Biochemist: A phenylalanine sits on a helix of our target, a transcriptional regulator from the Terrabacteria group, with two aspartates and an arginine close by. The target sequence is: MRMAQTRTRELGPAARPVAVAEDLDDASAPKASGRVELPRHIRWSGPPLTYDLSDRADRARVYEQVLREGTEDDVRFYVDADQLRELWDELVLPPAVRRAWADWLGRHRREM

The binder is a nanobody, numbered sequentially rather than by an antibody scheme, and starts as: EVQLVESGGGLVQAGGSLRLSCVASGITLENSLLAWYRQPPGNERDWVATIYYSYTAYADSVKGRFTVSRDNAKNTLYLQMNSLEPEDTATYYCWDFRNKIWGQGTLVTVSS

Folding the sequences together gives this model.
Amino acid sequence: MRMAQTRTRELGPAARPVAVAEDLDDASAPKASGRVELPRHIRWSGPPLTYDLSDRADRARVYEQVLREGTEDDVRFYVDADQLRELWDELVLPPAVRRAWADWLGRHRREM
Amino acid sequence: EVQLVESGGGLVQAGGSLRLSCVASGITLENSLLAWYRQPPGNERDWVATIYYSYTAYADSVKGRFTVSRDNAKNTLYLQMNSLEPEDTATYYCWDFRNKIWGQGTLVTVSS
């Protein structure tokens, strides 16, 4: 059975490679904070929404969209590595995106 | 292939102003995540300001005095520095997060 279930469905919209910012743990510059709107190349349909990154649910929605649709610079700008680790189990991601970032997280554990 | 060249530094009295430039080649700055950093004598590099599309952010120590901007036609990043203080003395660098390239830096010396 592969007629309706090809790997292209798992790549998500635009069918481009998953953008993994290998240097995401670099804490030299602050990330986006407070109220944000996502650019159209990330949120390309639906009405504009403002998210409050101080709200956990909003942060999860921003992270899901950025990890799915964003470029490496979008990931560097919007996603904080420590917050990603805290939210990880709550995020709903396409399988290819989830695999790529699970691999990154396994390679970039923080010592606590 | 990617090159960043900072200029505009010099000696200025406290309270004065300078505008730094960072000319880029090999990349298009319009869609790049970019930052200014500075390295005071004998210290580590500190983040100063970030620009990404229309978003800008500043370190608390420079907020209200420094303005980061970009001229896409000239592929140039700027840092307008006003109300300079001796504590702003440092070598200033522009940074491209994607290519991980520093320029050679431009020295700013603020005399009291």

Structural biologist: That phenylalanine is the target's Phe77, and its neighbours are Asp73, Asp74 and Arg76. Target loops add Asp23, Ala29 through Ala32, Pro39 and His41. All the structures and binding outcomes we discuss are computed, not measured. Each round changes the reference, meaning the best binder so far, and is judged against it.

Biochemist: In CDR1, Leu33 rests against the target's Asp73, Arg76 and Phe77, and its backbone hydrogen-bonds to Asp73. Would you expect Leu33 to Lys to destabilise the complex?

Structural biologist: Yes, severe destabilisation is predicted, and no reliable pose emerges. Lysine probably brings an unwelcome charge to a nonpolar contact beside the target's Arg76.

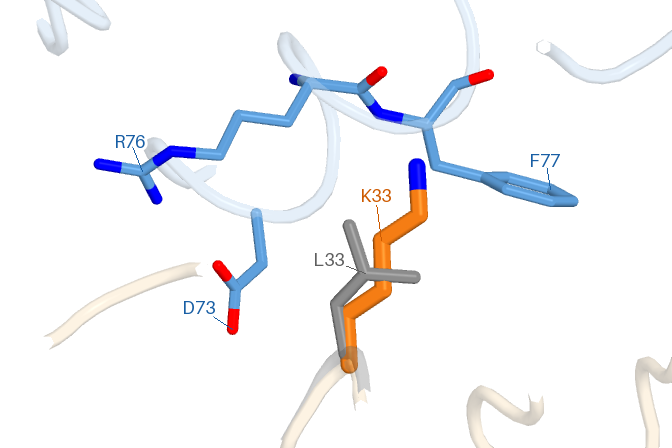
Leu33 to Lys overlaid on the reference pose, with the old side chain gray, the new one orange, and target Asp73, Arg76 and Phe77 blue. Only one of the repeated predictions is pictured each time, with dashes for its possible hydrogen bonds; the discussion ignores those that don't recur across predictions.

Biochemist: In CDR2, Tyr52 contacts the target's Asp73, Asp74 and Phe77, Tyr55 leans on Phe77, and Thr50 grazes Ala29. CDR3's Arg98 brushes target Asp73 and Arg76. Should I prioritize combining Thr50 to Asn, Tyr52 to Ser, Tyr55 to Arg and Arg98 to Leu?

Structural biologist: No, predicted binding falls steeply, with no dependable pose. Losing the ring at 52 is a plausible cause, though the changes cannot be separated.

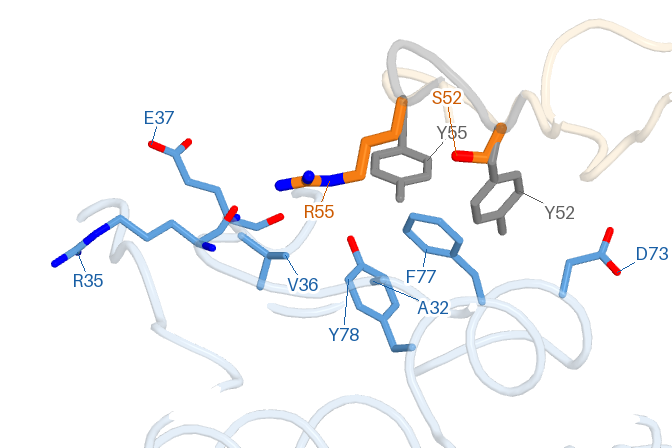
Tyr55 to Arg and Tyr52 to Ser, overlaid on the reference pose near target Asp73, Phe77 and Tyr78.

Biochemist: CDR3's Phe97 lies against the target's Ala29 and Arg76. How does Phe97 to Glu affect affinity?

Structural biologist: It is predicted to lower it greatly, leaving the binder's placement uncertain. Any attraction to that arginine apparently cannot replace the ring's packing.

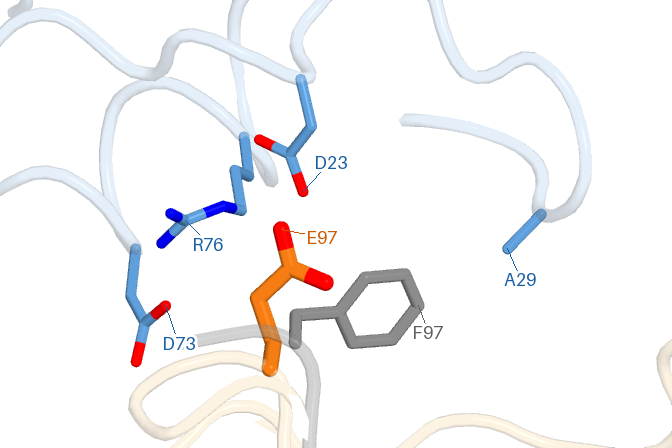
Phe97 to Glu, overlaid on the reference pose near target Ala29 and Arg76.

Biochemist: In CDR1, Thr28 has no lasting contact, while Asn31 and Ser32 skim the target's Asp73. Do Thr28 to Ile, Asn31 to Thr and Ser32 to Ala, plus Tyr55 to Gln beside target Phe77, improve recognition?

Structural biologist: No, modelled recognition is about the same, so the reference stays. Gln55 still meets the target's Phe77, though Leu33 loses its backbone hydrogen bond. Position 55 seems not to need a ring.

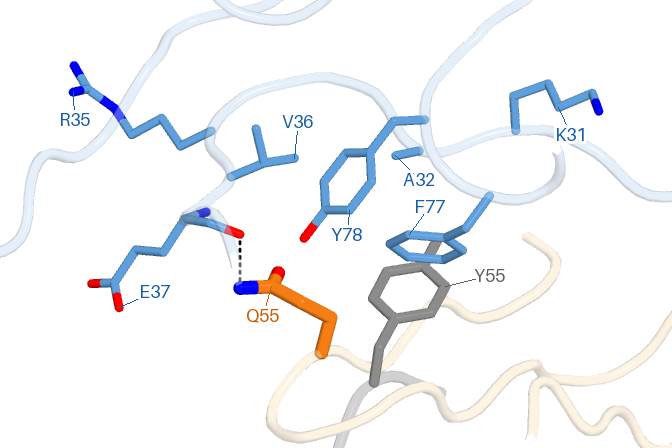
Tyr55 to Gln near target Glu37, Phe77 and Tyr78.

Biochemist: Take Asn31 to His, Thr50 to Arg, Tyr55 to Trp and Phe97 to Glu. The first two replace glancing contacts, the others packing against target Phe77, Ala29 and Arg76. Does this undermine the reference?

Structural biologist: Yes, badly in the prediction, and no convincing pose remains. Phe97 to Glu could account for that alone, so we learn little about the rest.

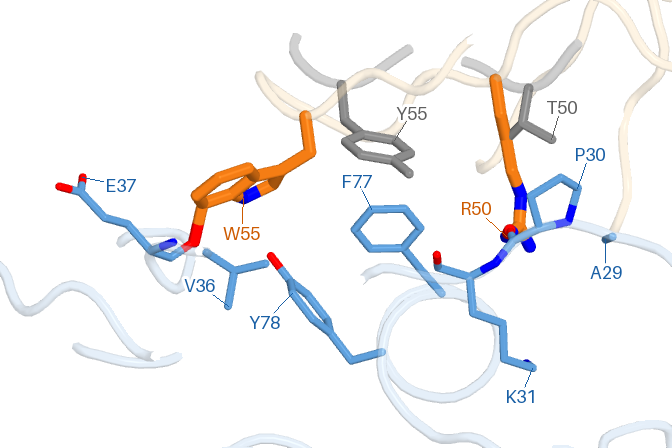
Tyr55 to Trp and Thr50 to Arg near target Ala29, Pro30 and Phe77.

Biochemist: Besides packing, Tyr52 hydrogen-bonds to the side chain and backbone of the target's Asp74. Is Tyr52 to Phe a gain-of-binding variant?

Structural biologist: No, it is predicted to be roughly neutral and is not kept. Phe52 retains the packing without those hydrogen bonds. Trp47 loses target Ala29, Phe97 loses target Arg76, and the binder's Asp96 nears target Asp73. The ring seems to matter more than its hydroxyl.

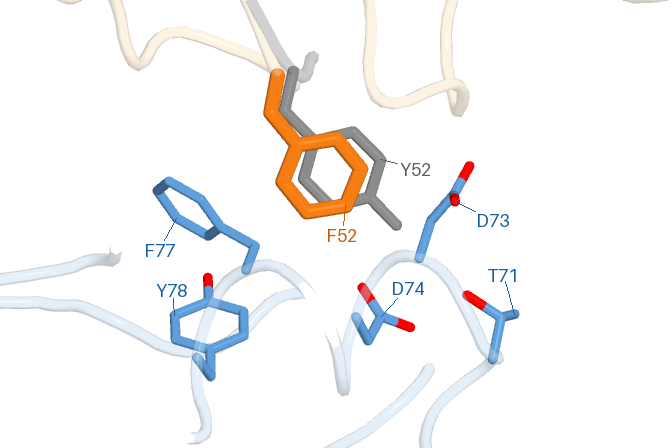
Tyr52 to Phe near target Asp73, Asp74 and Phe77.

Biochemist: With Tyr52 touching two target aspartates, would Tyr52 to Arg destabilise the complex?

Structural biologist: Yes, the computed complex is far less stable and has no settled pose. Despite its complementary charge, flexible arginine probably cannot reproduce an aromatic ring's fit.

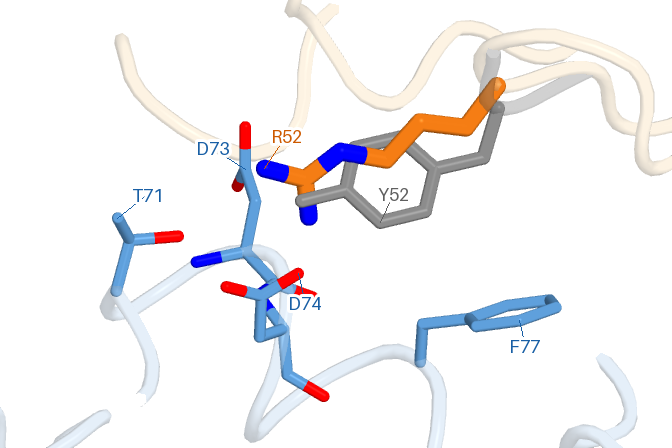
Tyr52 to Arg, overlaid on the reference pose near target Asp73, Asp74 and Phe77.

Biochemist: Leu33 and Tyr55 share the target's Phe77, Tyr53 meets its His41, and CDR2's Ala57 has no steady partner. Should I prioritize Leu33 to Ile, Tyr53 to Ser, Tyr55 to Gln and Ala57 to Lys together?

Structural biologist: No, expected binding drops sharply, without a trustworthy pose. Gln55 is tolerated in an earlier combination, so suspicion falls on the other changes.

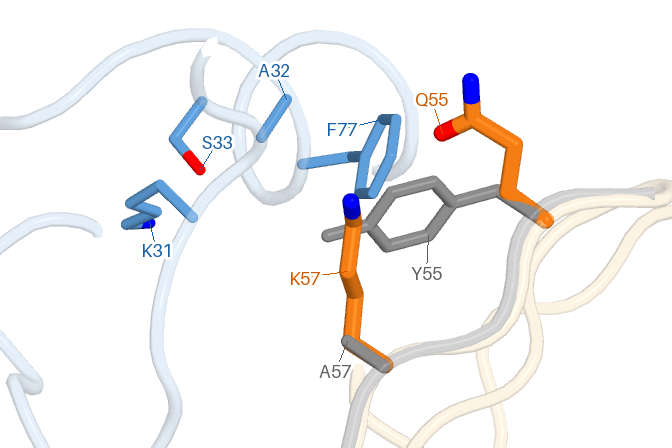
Tyr55 to Gln and Ala57 to Lys, overlaid on the reference pose near target Lys31, Ala32 and Phe77.

Biochemist: How does Tyr53 to Ser alone affect affinity, replacing the CDR2 ring against the target's His41?

Structural biologist: Predicted affinity falls, though less drastically. Ser53 makes no persistent contact, and Phe97 loses the target's Arg76. Serine is probably too short to reach the histidine.

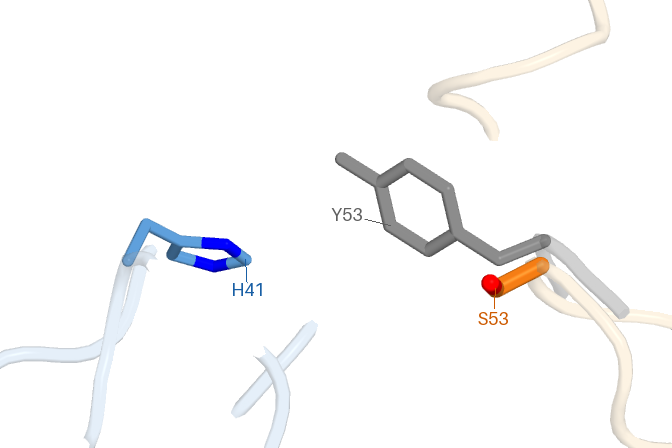
Tyr53 to Ser near target His41.

Biochemist: CDR3's Lys100 forms a salt bridge with the target's Asp23. Tyr52 sits on the target helix, which Asn31 and Arg98 only brush. Do Asn31 to Tyr, Tyr52 to Ser, Arg98 to Asn and Lys100 to Tyr improve recognition?

Structural biologist: No, modelled recognition is much worse, and the binder cannot be placed reliably. Removing both the ring at 52 and the salt bridge may be responsible.

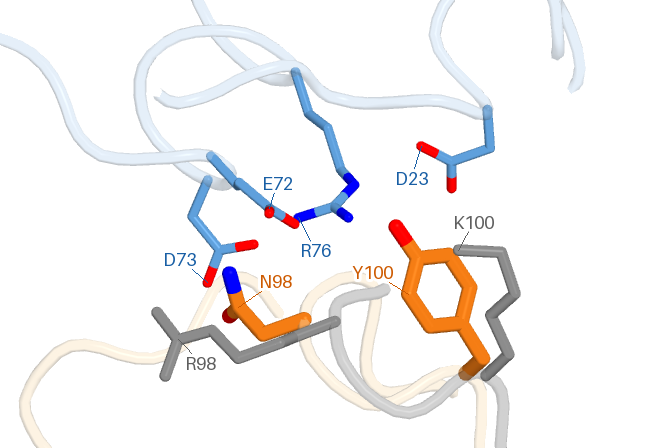
Lys100 to Tyr and Arg98 to Asn, overlaid on the reference pose near target Asp23, Asp73 and Arg76.

Biochemist: Does Tyr52 to Val undermine what the reference does at the target's Asp73, Asp74 and Phe77?

Structural biologist: Yes, the predicted loss is large, with no clear pose. Hydrophobicity alone seems insufficient, since short, branched valine lacks the reach and flat face of phenylalanine.

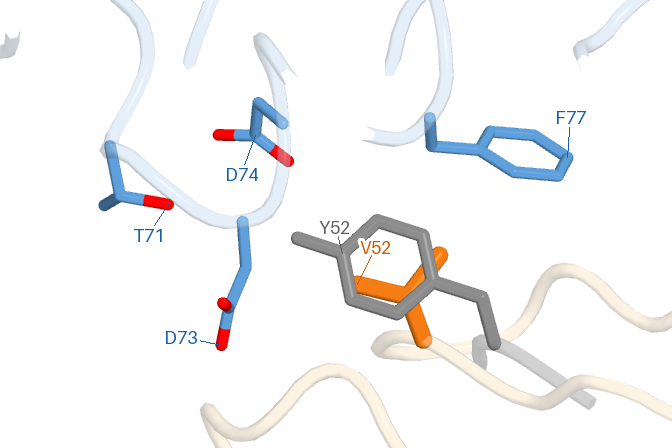
Tyr52 to Val near target Asp73, Asp74 and Phe77.

Biochemist: Lys100 pairs with the target's Asp23 but also lies near its positive Arg76. Is Lys100 to Glu a gain-of-binding variant?

Structural biologist: No, it loses heavily in predicted binding and yields no credible pose. Reversing the charge likely turns the salt bridge into repulsion, outweighing any relief near the arginine.

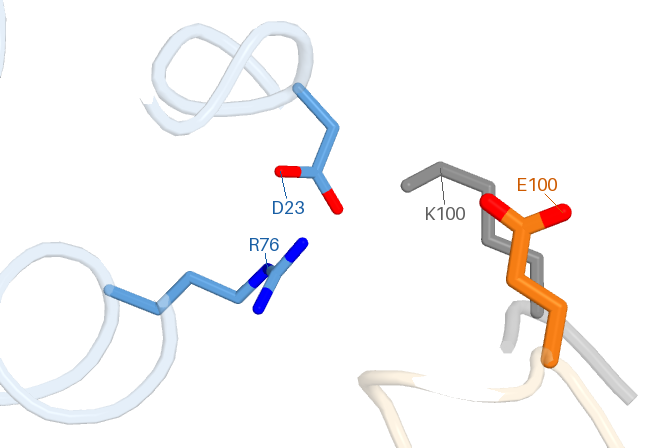
Lys100 to Glu near target Asp23 and Arg76.

Biochemist: Arg98 makes only glancing contact with the target's Asp73 and Arg76. Would Arg98 to Gly destabilise the complex?

Structural biologist: No, the complex is predicted to be more stable, and this becomes the reference. Gly98 grazes the same residues, Phe97 loses target Arg76, and Asp96 approaches the like-charged target Asp73. These contacts do not explain the gain, though removing a bulky positive group near Arg76 might help.

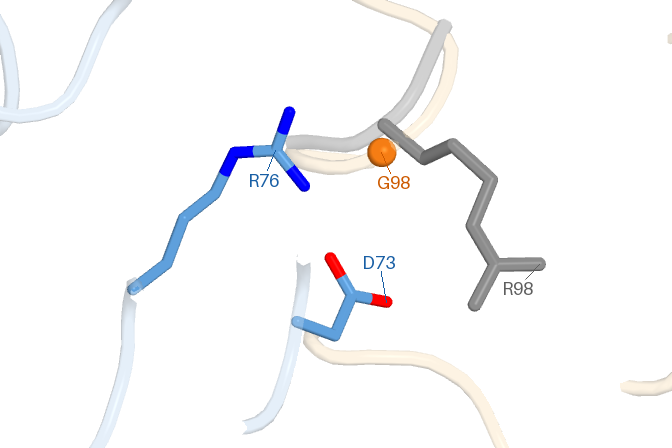
Arg98 to Gly near target Asp73 and Arg76.

Biochemist: Ser32 skims target Asp73, CDR2's Ser54 has no steady contact, Tyr55 lies on target Phe77, and Ala57 now grazes target Pro30. Should I prioritize Ser32 to Ala, Ser54 to Gly, Tyr55 to Glu and Ala57 to Leu?

Structural biologist: Yes, predicted binding rises greatly, and all four enter the reference. Leu57 reaches the target's Ala32 and Phe77, Thr50 also gains Phe77, and Glu55 keeps it. The binder's Ala32 and Gly54 make no steady contact, and Leu33 loses its backbone hydrogen bond. Fuller packing around the phenylalanine is a likely explanation, but no change is isolated.

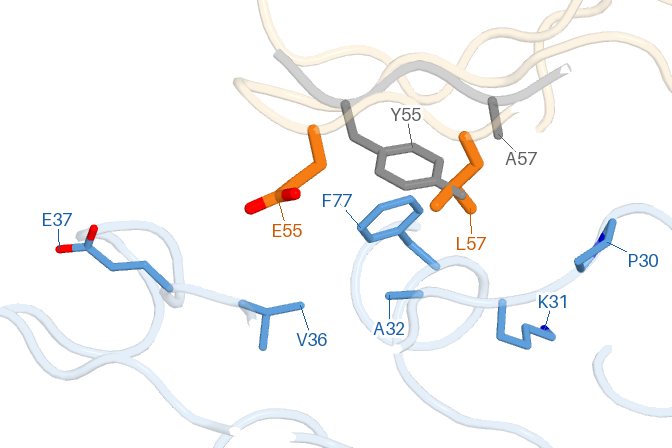
Tyr55 to Glu and Ala57 to Leu near target Pro30, Ala32 and Phe77.

Biochemist: Asn31 now lacks a steady partner, Tyr52 still bonds to target Asp74, and Glu55 touches target Phe77. How do Asn31 to Thr, Tyr52 to His and Glu55 to Ala affect affinity?

Structural biologist: They raise predicted affinity and are carried forward. His52 packs against the target's Asp73 and Phe77 and hydrogen-bonds to Asp74, while Ala55 still touches Phe77 and Thr31 brushes Asp73. Leu33 regains its backbone bond, and Leu57 adds target Lys31. A compact polar ring and one less negative charge may suit this acidic helix, but the credit belongs to the set.

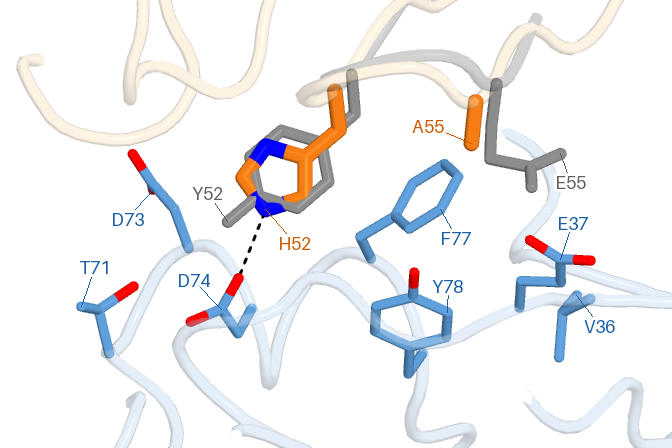
Tyr52 to His and Glu55 to Ala near target Asp73, Asp74 and Phe77.

Biochemist: Leu33, His52 and Leu57 all contact the target's Phe77. Do Leu33 to Val, His52 to Tyr and Leu57 to Gln undermine that arrangement?

Structural biologist: Yes, modelled binding is far weaker, with no secure pose. Tyrosine serves at 52 in earlier references, so shortening one leucine and making the other polar are likelier causes.

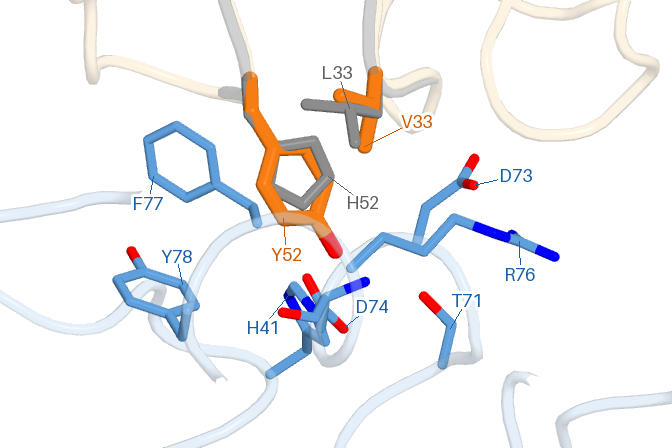
His52 to Tyr and Leu33 to Val, overlaid on the reference pose near target Asp73, Asp74 and Phe77.

Biochemist: Leu57 spans the target's Lys31, Ala32 and Phe77, Gly98's backbone now hydrogen-bonds to its Asp73, and Lys100 pairs with its Asp23. Do Leu57 to Gly, Gly98 to Asp and Lys100 to Tyr make a gain-of-binding variant?

Structural biologist: No, a large loss is predicted, and the pose is unresolved. The set removes packing and a salt bridge while adding negative charge near an aspartate, and any of these could hurt.

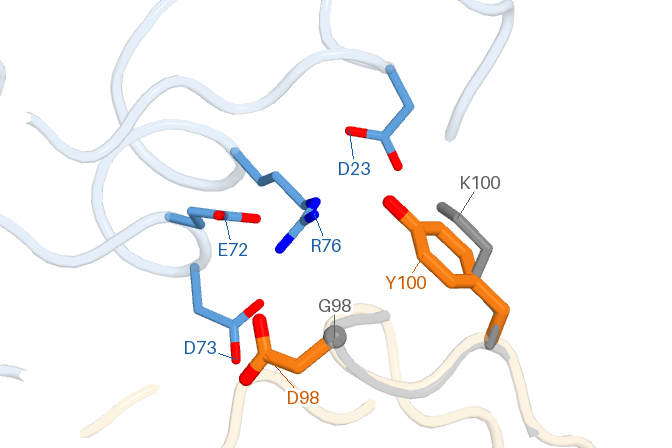
Lys100 to Tyr and Gly98 to Asp, overlaid on the reference pose near target Asp23, Asp73 and Arg76.

Biochemist: His52 rests on the target's Asp73 and Phe77 and bonds to Asp74. Should His52 to Val count as a gain of binding?

Structural biologist: No, computed binding falls sharply, without a reliable pose. Valine fares poorly in both backgrounds, which supports the need for a ring here.

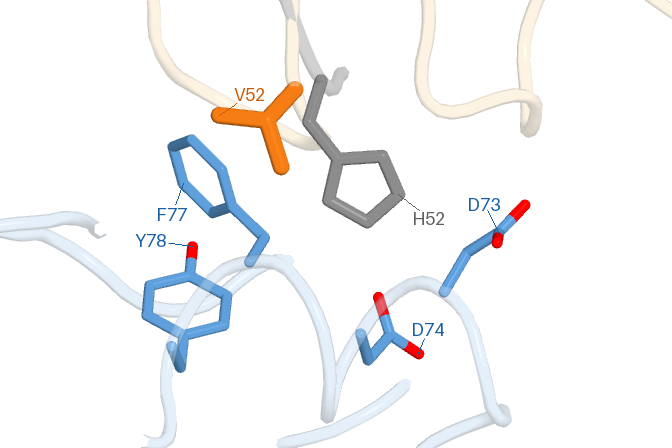
His52 to Val, overlaid on the reference pose near target Asp73, Asp74 and Phe77.

Biochemist: Leu33 still nestles among the target's Asp73, Arg76 and Phe77. Would Leu33 to Tyr destabilise the complex?

Structural biologist: Yes, strongly, according to the prediction. Tyr33 keeps those neighbours and hydrogen-bonds to the backbone of target Pro30, which Phe97 now touches too. However, binder positions 33 and 98 lose their backbone bonds to target Asp73, and Trp47 loses target Ala29. The larger ring probably shifts the binder out of its fit.

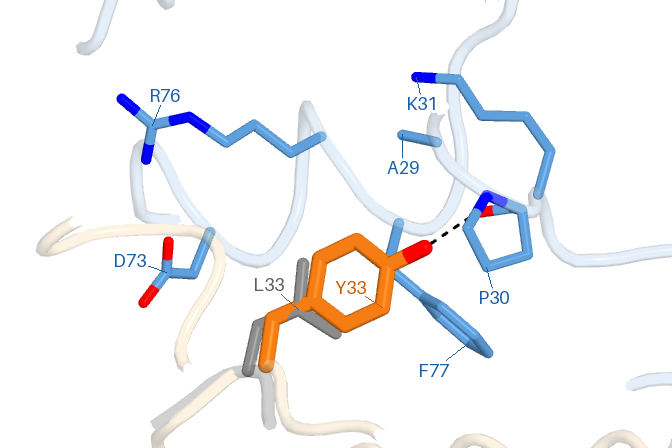
Leu33 to Tyr near target Pro30, Asp73, Arg76 and Phe77.

Biochemist: Which design comes out best overall?

Structural biologist: The one carrying Asn31 to Thr, Ser32 to Ala, Tyr52 to His, Ser54 to Gly, Tyr55 to Ala, Ala57 to Leu and Arg98 to Gly. It is predicted to bind far better than the start, with a confidently modelled interface. Its sequence is: EVQLVESGGGLVQAGGSLRLSCVASGITLETALLAWYRQPPGNERDWVATIHYGATLYADSVKGRFTVSRDNAKNTLYLQMNSLEPEDTATYYCWDFGNKIWGQGTLVTVSS

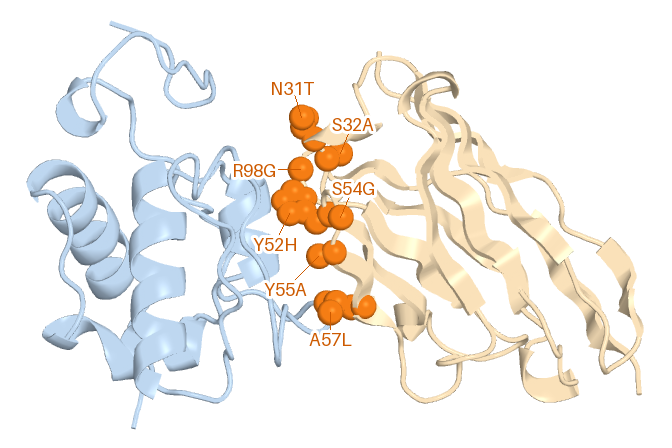
The whole final complex, with the target pale blue, the binder pale orange and side chains that differ from the start as orange spheres.

Biochemist: So what does this target want from a binder?

Structural biologist: The predictions favor surrounding the target's Phe77 with close-fitting side chains. That means leucine at binder position 33 and an aromatic ring at 52, where histidine also bonds to target Asp74. Leu57, Thr50 and a small Ala55 complete the patch, although their individual contributions are untested.

Farther out, they favor Tyr53 against the target's Pro39 and His41, Phe97 against its Ala29, and positive Lys100 opposite its Asp23, while framework Trp47 covers its Ala29 and Pro30. Glycine is preferred to arginine at 98, where the backbone can bond to target Asp73.

They argue against lysine or a bulky ring at 33, valine or arginine at 52, trimming 53 to serine, and glutamate at 97 or 100. Even at this charged site, a complementary charge appears to be a poor substitute for a side chain that packs well.